Mutating a minibinder against a Nostoc tetratricopeptide repeat protein

Our target is a tetratricopeptide repeat-containing protein from an unclassified Nostoc, possibly just one domain of it.

Target sequence: MALLNQSLEIEERIGNVQGKAATLNQLGLIYANKGEVEQAIALYNQSLQITKRIGDVQTKAIRITN

Starting minibinder, 83 residues: SEKEELLEERSELDKKRNALATQRAEAAIKELKKFAKLKGEGKDPDAVKELLEEFQKHFEKHIKAHLAILEKIEKVKKKLKSQ

Predicted complex (target, then binder):
Amino acid sequence: MALLNQSLEIEERIGNVQGKAATLNQLGLIYANKGEVEQAIALYNQSLQITKRIGDVQTKAIRITN
Amino acid sequence: SEKEELLEERSELDKKRNALATQRAEAAIKELKKFAKLKGEGKDPDAVKELLEEFQKHFEKHIKAHLAILEKIEKVKKKLKSQ
Repeated sequence: MALLNQSLEIEERIGNVQGKAATLNQLGLIYANKGEVEQAIALYNQSLQITKRIGDVQTKAIRITN
Repeated sequence: SEKEELLEERSELDKKRNALATQRAEAAIKELKKFAKLKGEGKDPDAVKELLEEFQKHFEKHIKAHLAILEKIEKVKKKLKSQ
């Protein structure tokens, strides 16, 4: 929990879309620890939707630079 | 220039941060589906316990790597502000 709280504090200071994906992954852990497996999986899938979009933008930015 | 090097470092850290988040979410989904299957079958509680321990071990490894990247991003941001 201490490392999780430290991560959340830094993500808040950075304040971008990648922080939302990290927060969803951390919520997924919390729900999994509560035994709410379907909700945990839903949160991890939401995180993947965000990371896929970020990855597409990162690839597109590289191609434009080249 | 130092600024161009810092911007490149920030870009690479953002890519690594995104890859770690993707890897964690993909692994967690697979682990949780396996856990749900074994629990639903009412099988050996030792096997369920082992899956929970692996899930926690993977989370601990992930959060340490994630935090290390975040700390590097903060340092790069501070250096860029001094430019």

Nobody has measured binding here; every structure and every effect we discuss comes from a computational prediction.

We begin with E26W and L32V, both in the binder's first helix, and the modelled interface deteriorates sharply. Tryptophan at 26 rests against the target's Leu48, as glutamate did, so the larger ring finds no new partner. The binder's Leu32 reached Ala40, Ile41 and Tyr44 of the target, whereas the shorter valine keeps only Ile41 and picks up Val37. Poorer filling of this hydrophobic patch may be the cost, though we cannot separate the two mutations. The starting design remains the parent, the best design so far, on which the next mutant is built.

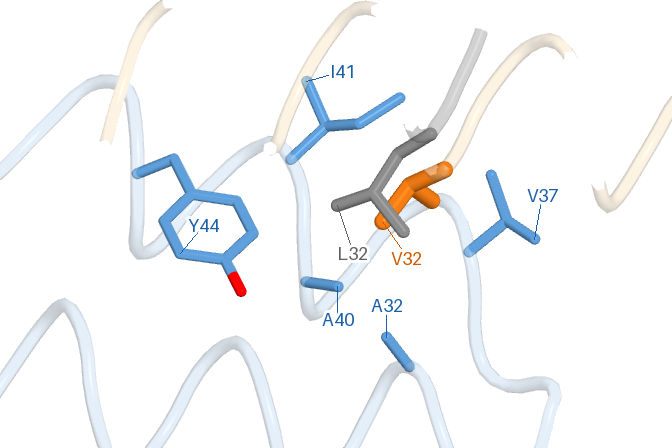
L32V near the target's Ala40, Ile41 and Tyr44, with the old side chain in gray, the new one in orange and target residues in blue. Dashes in these pictures mark polar contacts in a single prediction; the text follows the consensus of the predictions, so the two can differ.

Now take A21L with F35Y. The modelled interface improves. The binder's Ala21 offered only a backbone hydrogen bond to the target's Asn25; leucine keeps that bond and also lies against the target's Gln18 and Ala22. Tyrosine at 35 touches the target's Val37, just as phenylalanine did. Farther away, the binder's Glu4 and Leu7 come into contact with the target's first helix. The extra surface buried by leucine is a plausible explanation, but neither mutation is tested alone. Both go forward into the new parent.

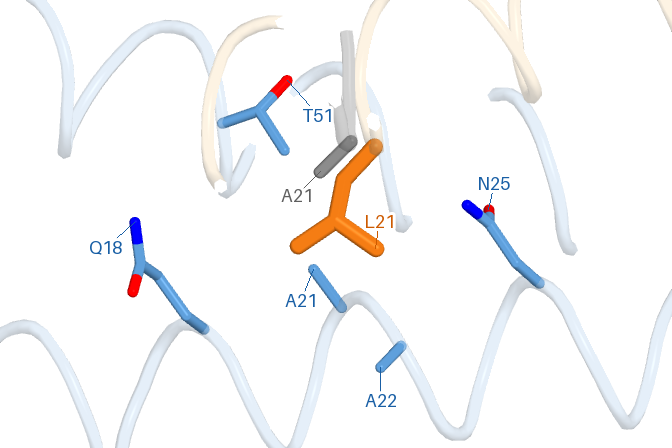
A21L among the target's Gln18, Ala22 and Asn25.

With D14N, again in the first helix, the design is expected to be a stronger binder. The binder's Asp14 sat close to the target's Glu11, putting two negative charges together. Asparagine is about the same size but neutral, and its amide can donate hydrogen bonds. It bonds to both the side chain and backbone of Glu11, touches the target's Ile14, and keeps a backbone bond to Gln18 while losing one to Gln58. Relief of charge repulsion is the likely benefit. Asn14 joins Leu21 and Tyr35 in the parent.

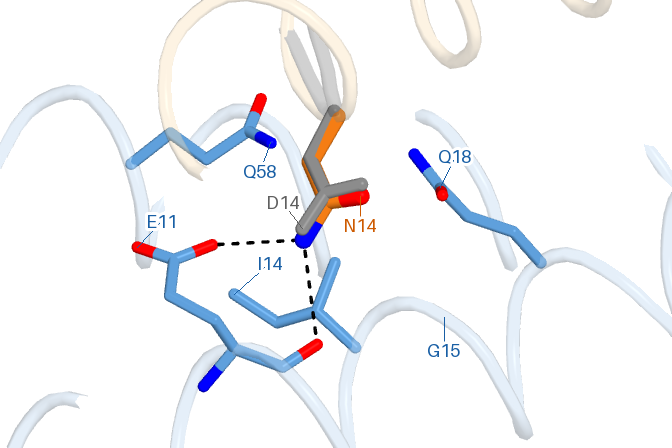
D14N beside the target's Glu11, Ile14 and Gln18.

For N18P combined with L32M, the predicted effect is strongly negative. The binder's Asn18 hydrogen-bonded to the backbone of the target's Thr51. Proline cannot make that bond, and it tends to distort a helix when placed in the middle of one. Methionine at 32, like valine earlier, gives up the target's Ala40 and Tyr44 and touches Val37 instead. Either mutation could be responsible, and neither is kept.

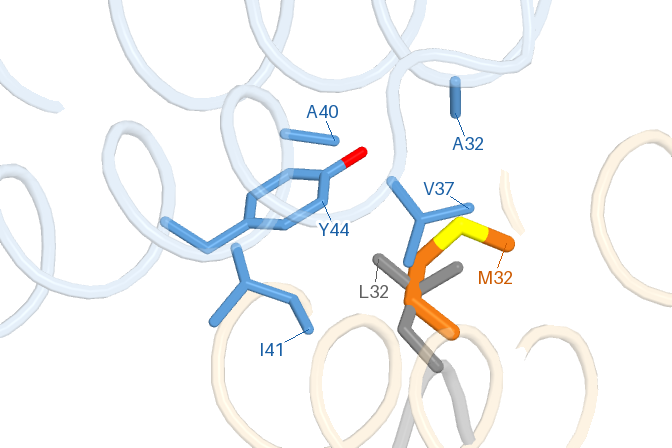
L32M with the target's Val37, Ala40, Ile41 and Tyr44.

K15R leaves the modelled interaction essentially unchanged. The binder's Lys15 lies against the target's Gln58 and Ile62, and arginine does the same. Both are long, positively charged side chains, and the extra hydrogen-bonding capacity of arginine goes unused at this interface. The parent keeps its lysine.

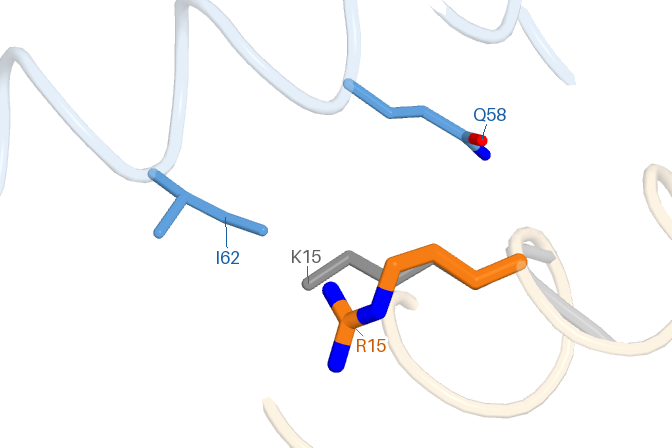
K15R next to the target's Gln58 and Ile62.

Moving to the binder's second helix, we try K77A, and the modelled interaction gets weaker. Lys77 only grazed the target's Glu12, and alanine has no consistent contact. Some long-range attraction to that glutamate may be lost, and the binder's Lys3, Glu4 and Leu7 also lose contacts with the target's first helix. Still, the local contacts do not really explain the result. Lys77 stays.

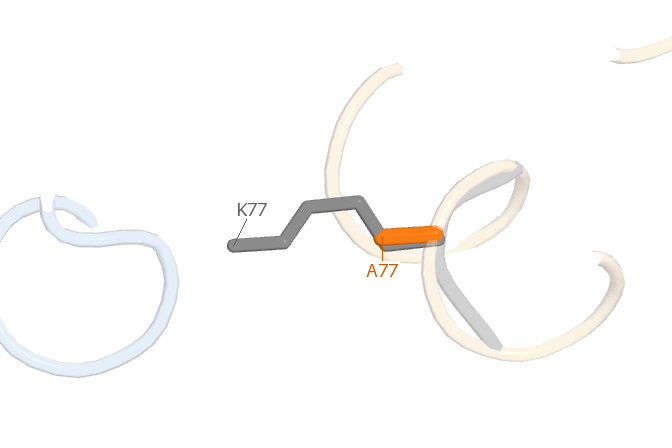
K77A, with the old binder laid onto the new pose and no target residue near enough to draw.

Back in the first helix, R10L and K15I together have a neutral predicted effect. The binder's Arg10 formed a salt bridge with the target's Glu12 and a hydrogen bond to the backbone of Glu11. Leucine can make neither, although it still leans on Glu11. Isoleucine at 15 preserves the contacts with the target's Gln58 and Ile62. Unless the two effects cancel, neither positive charge seems essential. We stay with the parent.

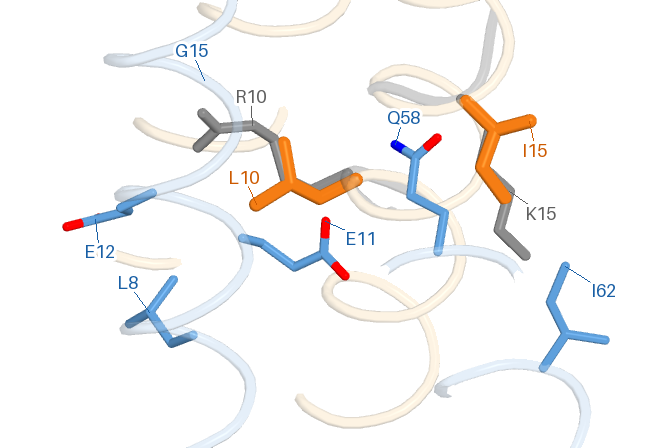
R10L and K15I with the target's Glu11, Glu12, Gln58 and Ile62.

What about N14S? This mutant is expected to bind about as well as the parent. Serine still hydrogen-bonds to the target's Glu11 and keeps the backbone bond to Gln18, but loses the bond to the Glu11 backbone and the contact with the target's Ile14. That helps us interpret D14N: what probably matters is having a neutral hydrogen-bond donor in place of an acid, with the additional contacts of asparagine counting for little. Asn14 is retained.

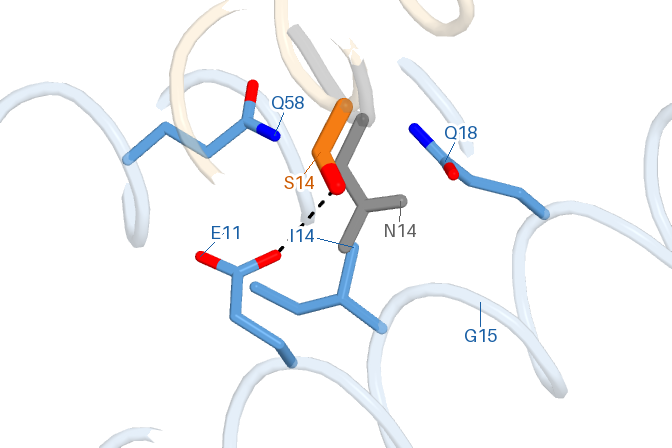
N14S beside the target's Glu11, Ile14 and Gln18.

Near the binder's N terminus, E4A makes no real difference to the modelled interface. Glu4 rested on the target's Leu4, and alanine only just reaches it. A contact between a flexible charged side chain and a leucine, at the end of a helix, is presumably worth little. The mutation is not carried forward.

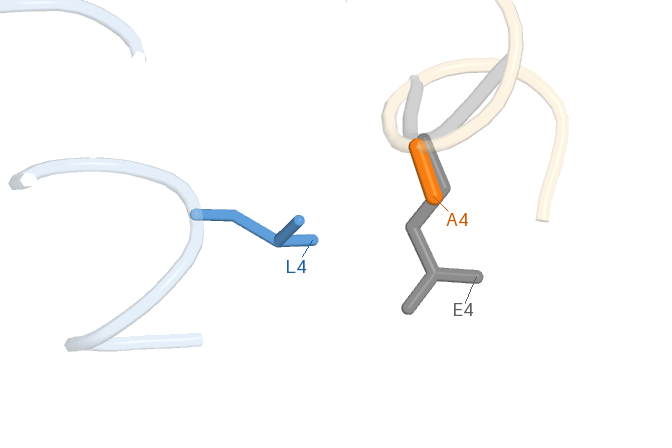
E4A opposite the target's Leu4.

With F55H, in the second helix, the modelled interaction holds steady. The binder's Phe55 touched Leu29, Ala32 and Tyr44 of the target. Histidine, a smaller and more polar ring, loses the first two but stays against Tyr44 and forms a hydrogen bond with it. The new bond may make up for the lost hydrophobic contact. The parent keeps Phe55.

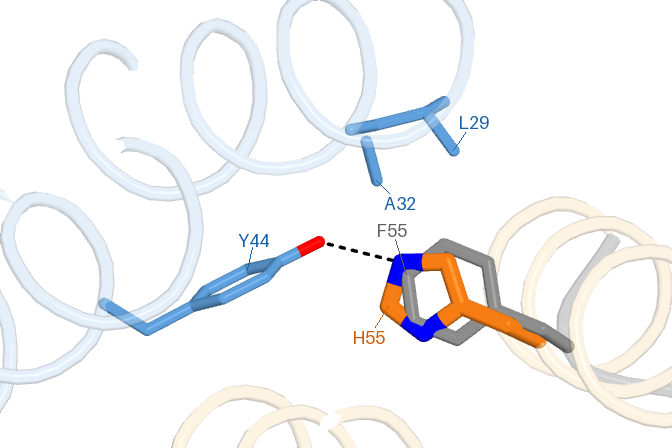
F55H among the target's Leu29, Ala32 and Tyr44.

V48A, in the same helix, also has no appreciable predicted effect. Neither valine nor alanine makes a lasting contact with the target, so there is little to lose directly. The binder's Leu32 does slip away from the target's Ala40, which suggests that this one contact can be spared. Val48 remains.

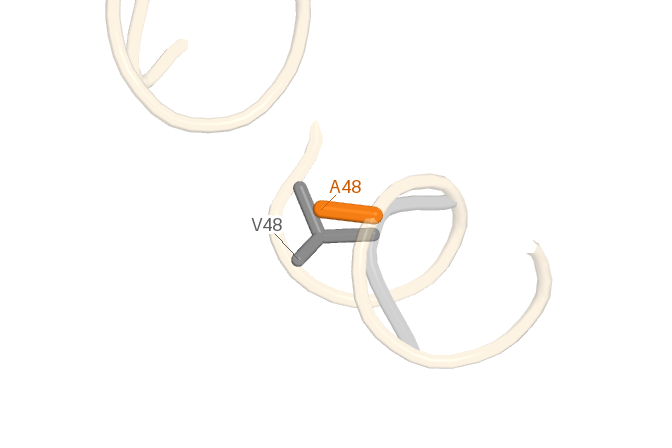
V48A, with no target residue close enough to be shown.

Next we pair K15W with L21E, and the mutant is expected to be a much weaker binder. Tryptophan at 15 loses the target's Ile62 and merely brushes Gln58, so its bulk adds nothing. Glutamate at 21 keeps the target's Ala22 and gains a hydrogen bond to Asn25, but lets go of Gln18. Placing a charge where leucine was tucked against the target may cost more than that bond repays. The binder's Arg10 also loses its salt bridge. We cannot divide the blame between the mutations, and both are dropped.

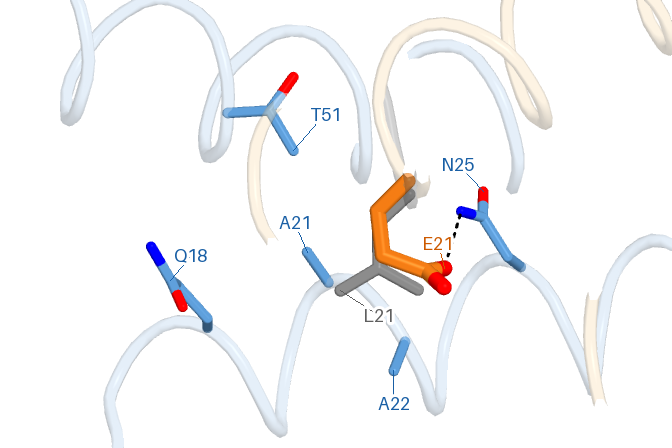
L21E among the target's Gln18, Ala22 and Asn25.

When L7F is combined with L21H, the modelled interaction gets far weaker. The binder's Leu7 touched both Leu4 and Leu8 of the target, while phenylalanine touches only Leu8. Histidine at 21 keeps the target's Ala22 and the backbone bond to Asn25 but, like glutamate, loses Gln18. Both polar replacements are consistent with a preference for leucine here, although each comes with a second mutation. The parent keeps both leucines.

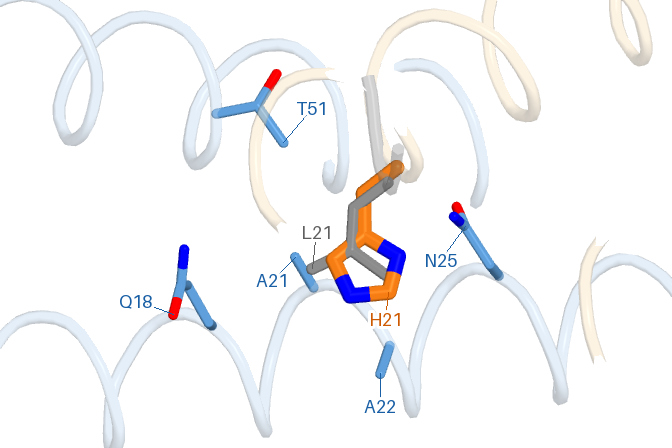
L21H with the target's Gln18, Ala22 and Asn25.

R10K together with I29A leaves the modelled interface about where it was. Lysine at 10 preserves the salt bridge to the target's Glu12 and gives up the contacts with Glu11. The binder's Ile29 lay against Ile41, Tyr44 and Asn45 of the target, and alanine hardly reaches them. You might expect a penalty for removing that much hydrophobic surface. The binder's Lys33 now touches Ile41 and may partly compensate, but the contacts give no full explanation. Neither mutation is adopted.

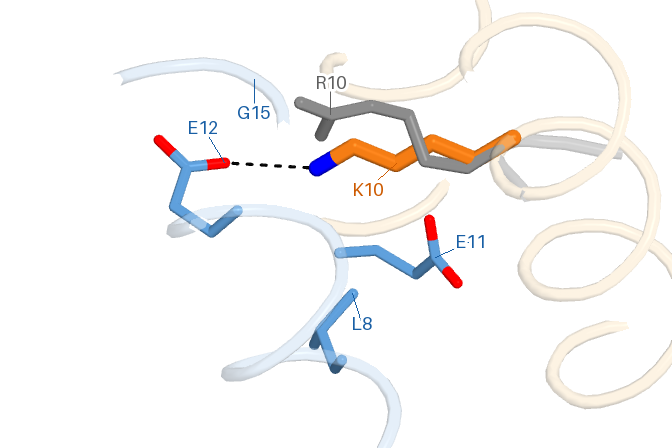
R10K near the target's Glu11 and Glu12.

For R17L and Q56E, one in each helix, the predicted effect is negative. The binder's Arg17 hydrogen-bonded to the backbone of the target's Gly15 while lying against Gln18, and leucine keeps only the Gln18 contact. The binder's Gln56 hydrogen-bonded to the target's Asn33, which glutamate scarcely touches. Each mutation removes a hydrogen bond, so either or both could account for the result. The parent stands.

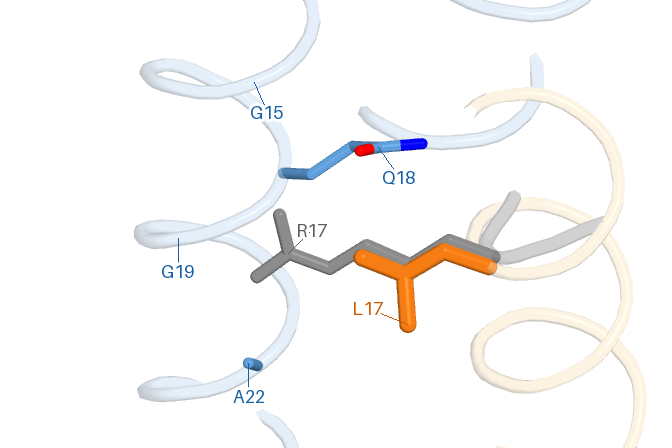
R17L beside the target's Gly15 and Gln18.

Now consider K15V with R17Y. The modelled interface deteriorates severely. Valine at 15 still touches the target's Gln58 but loses Ile62, which lysine, arginine and isoleucine all reach. Tyrosine at 17 lies on the target's Gln18 without bonding to Gly15. The binder's Arg10 and Asn14 also lose their hydrogen bonds to the backbone of the target's Glu11, so the pair may unsettle this whole stretch of polar contacts. Both mutations are set aside.

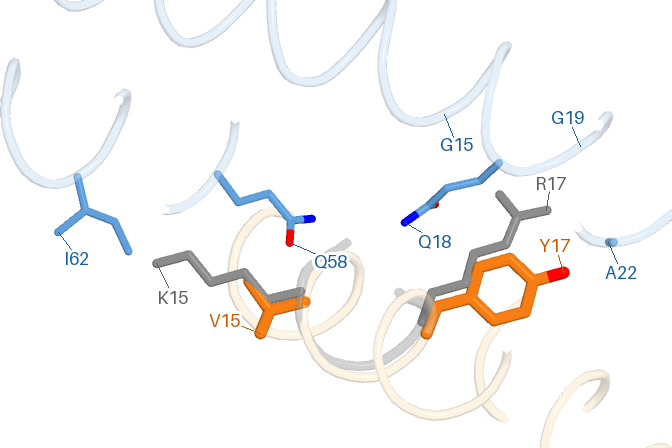
R17Y and K15V with the target's Gly15, Gln18, Gln58 and Ile62.

The mutant carrying R10K and N18Q is expected to be a weaker binder. Lysine at 10 again keeps the salt bridge to the target's Glu12. Glutamine at 18 retains the bond to the backbone of the target's Thr51 and the contact with Ile54, but no longer nestles against Thr51. Nearby, the binder's Lys15 and Thr22 each lose a contact. Because R10K was tolerated in another pairing, suspicion falls on the extra methylene of glutamine, though this is only an inference. We keep Arg10 and Asn18.

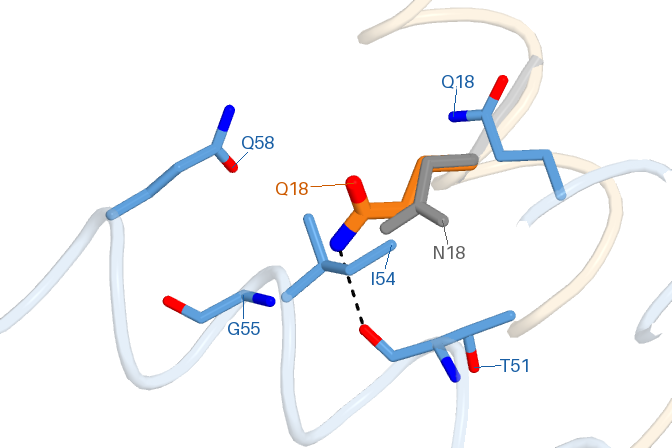
N18Q next to the target's Thr51 and Ile54.

With A28K alone, the modelled interaction gets weaker. The binder's Ala28 sits against the target's Tyr44. Lysine touches the same tyrosine, but brings a long, charged side chain into a largely hydrophobic region. Around it, the binder's Leu32 trades the target's Ala40 for Val37, Tyr35 loses Val37, and Phe55 loses Leu29. It looks as though making room for lysine disturbs its neighbors. Ala28 stays.

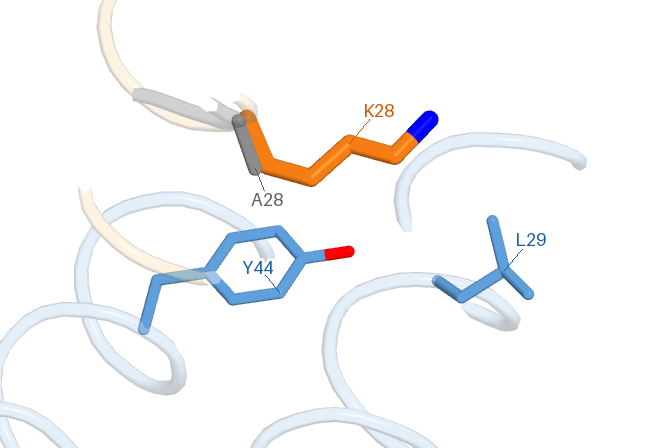
A28K between the target's Leu29 and Tyr44.

We turn to E4L with R17Y, for which the predicted effect is negative. Leucine at the binder's position 4 makes only glancing contact with the target's Leu4, so no useful hydrophobic pairing develops. Tyrosine at 17 once more touches the target's Gln18 and lacks the bond to Gly15. Since position 4 tolerated alanine, the loss of Arg17 is the likelier cause, though it is never tested by itself. Neither mutation is kept.

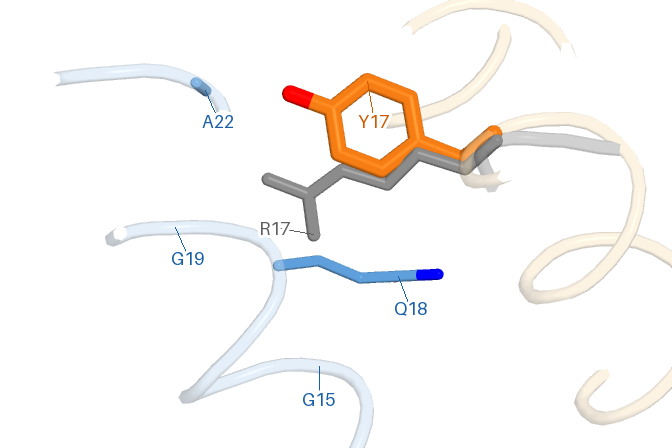
R17Y beside the target's Gly15 and Gln18.

The best design overall is therefore the parent carrying D14N, A21L and F35Y. It is expected to be a much stronger binder than the starting design, and its interface is predicted with confidence.

Final sequence: SEKEELLEERSELNKKRNALLTQRAEAAIKELKKYAKLKGEGKDPDAVKELLEEFQKHFEKHIKAHLAILEKIEKVKKKLKSQ

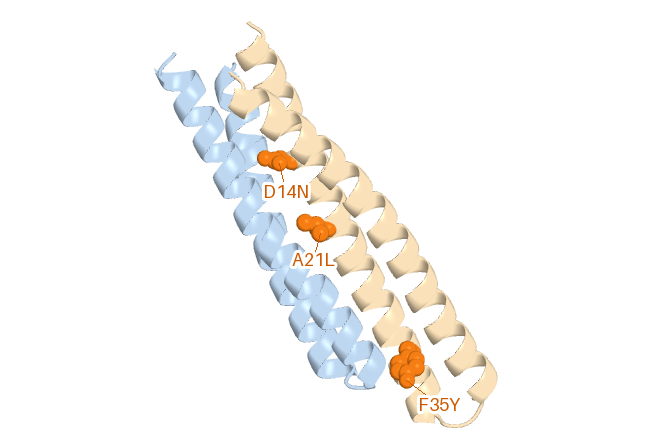
The whole final complex, with the target in pale blue, the binder in pale orange and the side chains that differ from the start as orange spheres.

So what does this target want? The predictions favor a long first helix that carries most of the interface, supported by the binder's Phe55, Gln56 and Phe59 in the second. The clearest lesson is at binder position 14, where a neutral hydrogen-bond donor, asparagine or serine, suits the target's Glu11 and an acid is best avoided. Mutants with paired changes suggest, less firmly, keeping Arg17 for the backbone of the target's Gly15 and Asn18 for that of Thr51. They also point to a side chain at 15 that reaches the target's Ile62, such as lysine, arginine or isoleucine.

Farther along, the predictions favor hydrophobic side chains that fit: leucine at 21 against the target's Gln18 and Ala22, a small alanine at 28 against Tyr44, and leucine at 32 against Ile41 and Tyr44. The evidence for both leucines comes from double mutants, as does that for Tyr35. Binder positions 4, 10, 29, 48 and 55 tolerate at least some substitution, while Lys77 is worth keeping despite its marginal contact. The changes to avoid, by these predictions, are lysine at 28 and, more tentatively, proline or glutamine at 18, polar replacements at 21, and large rings that find no new partner on the target.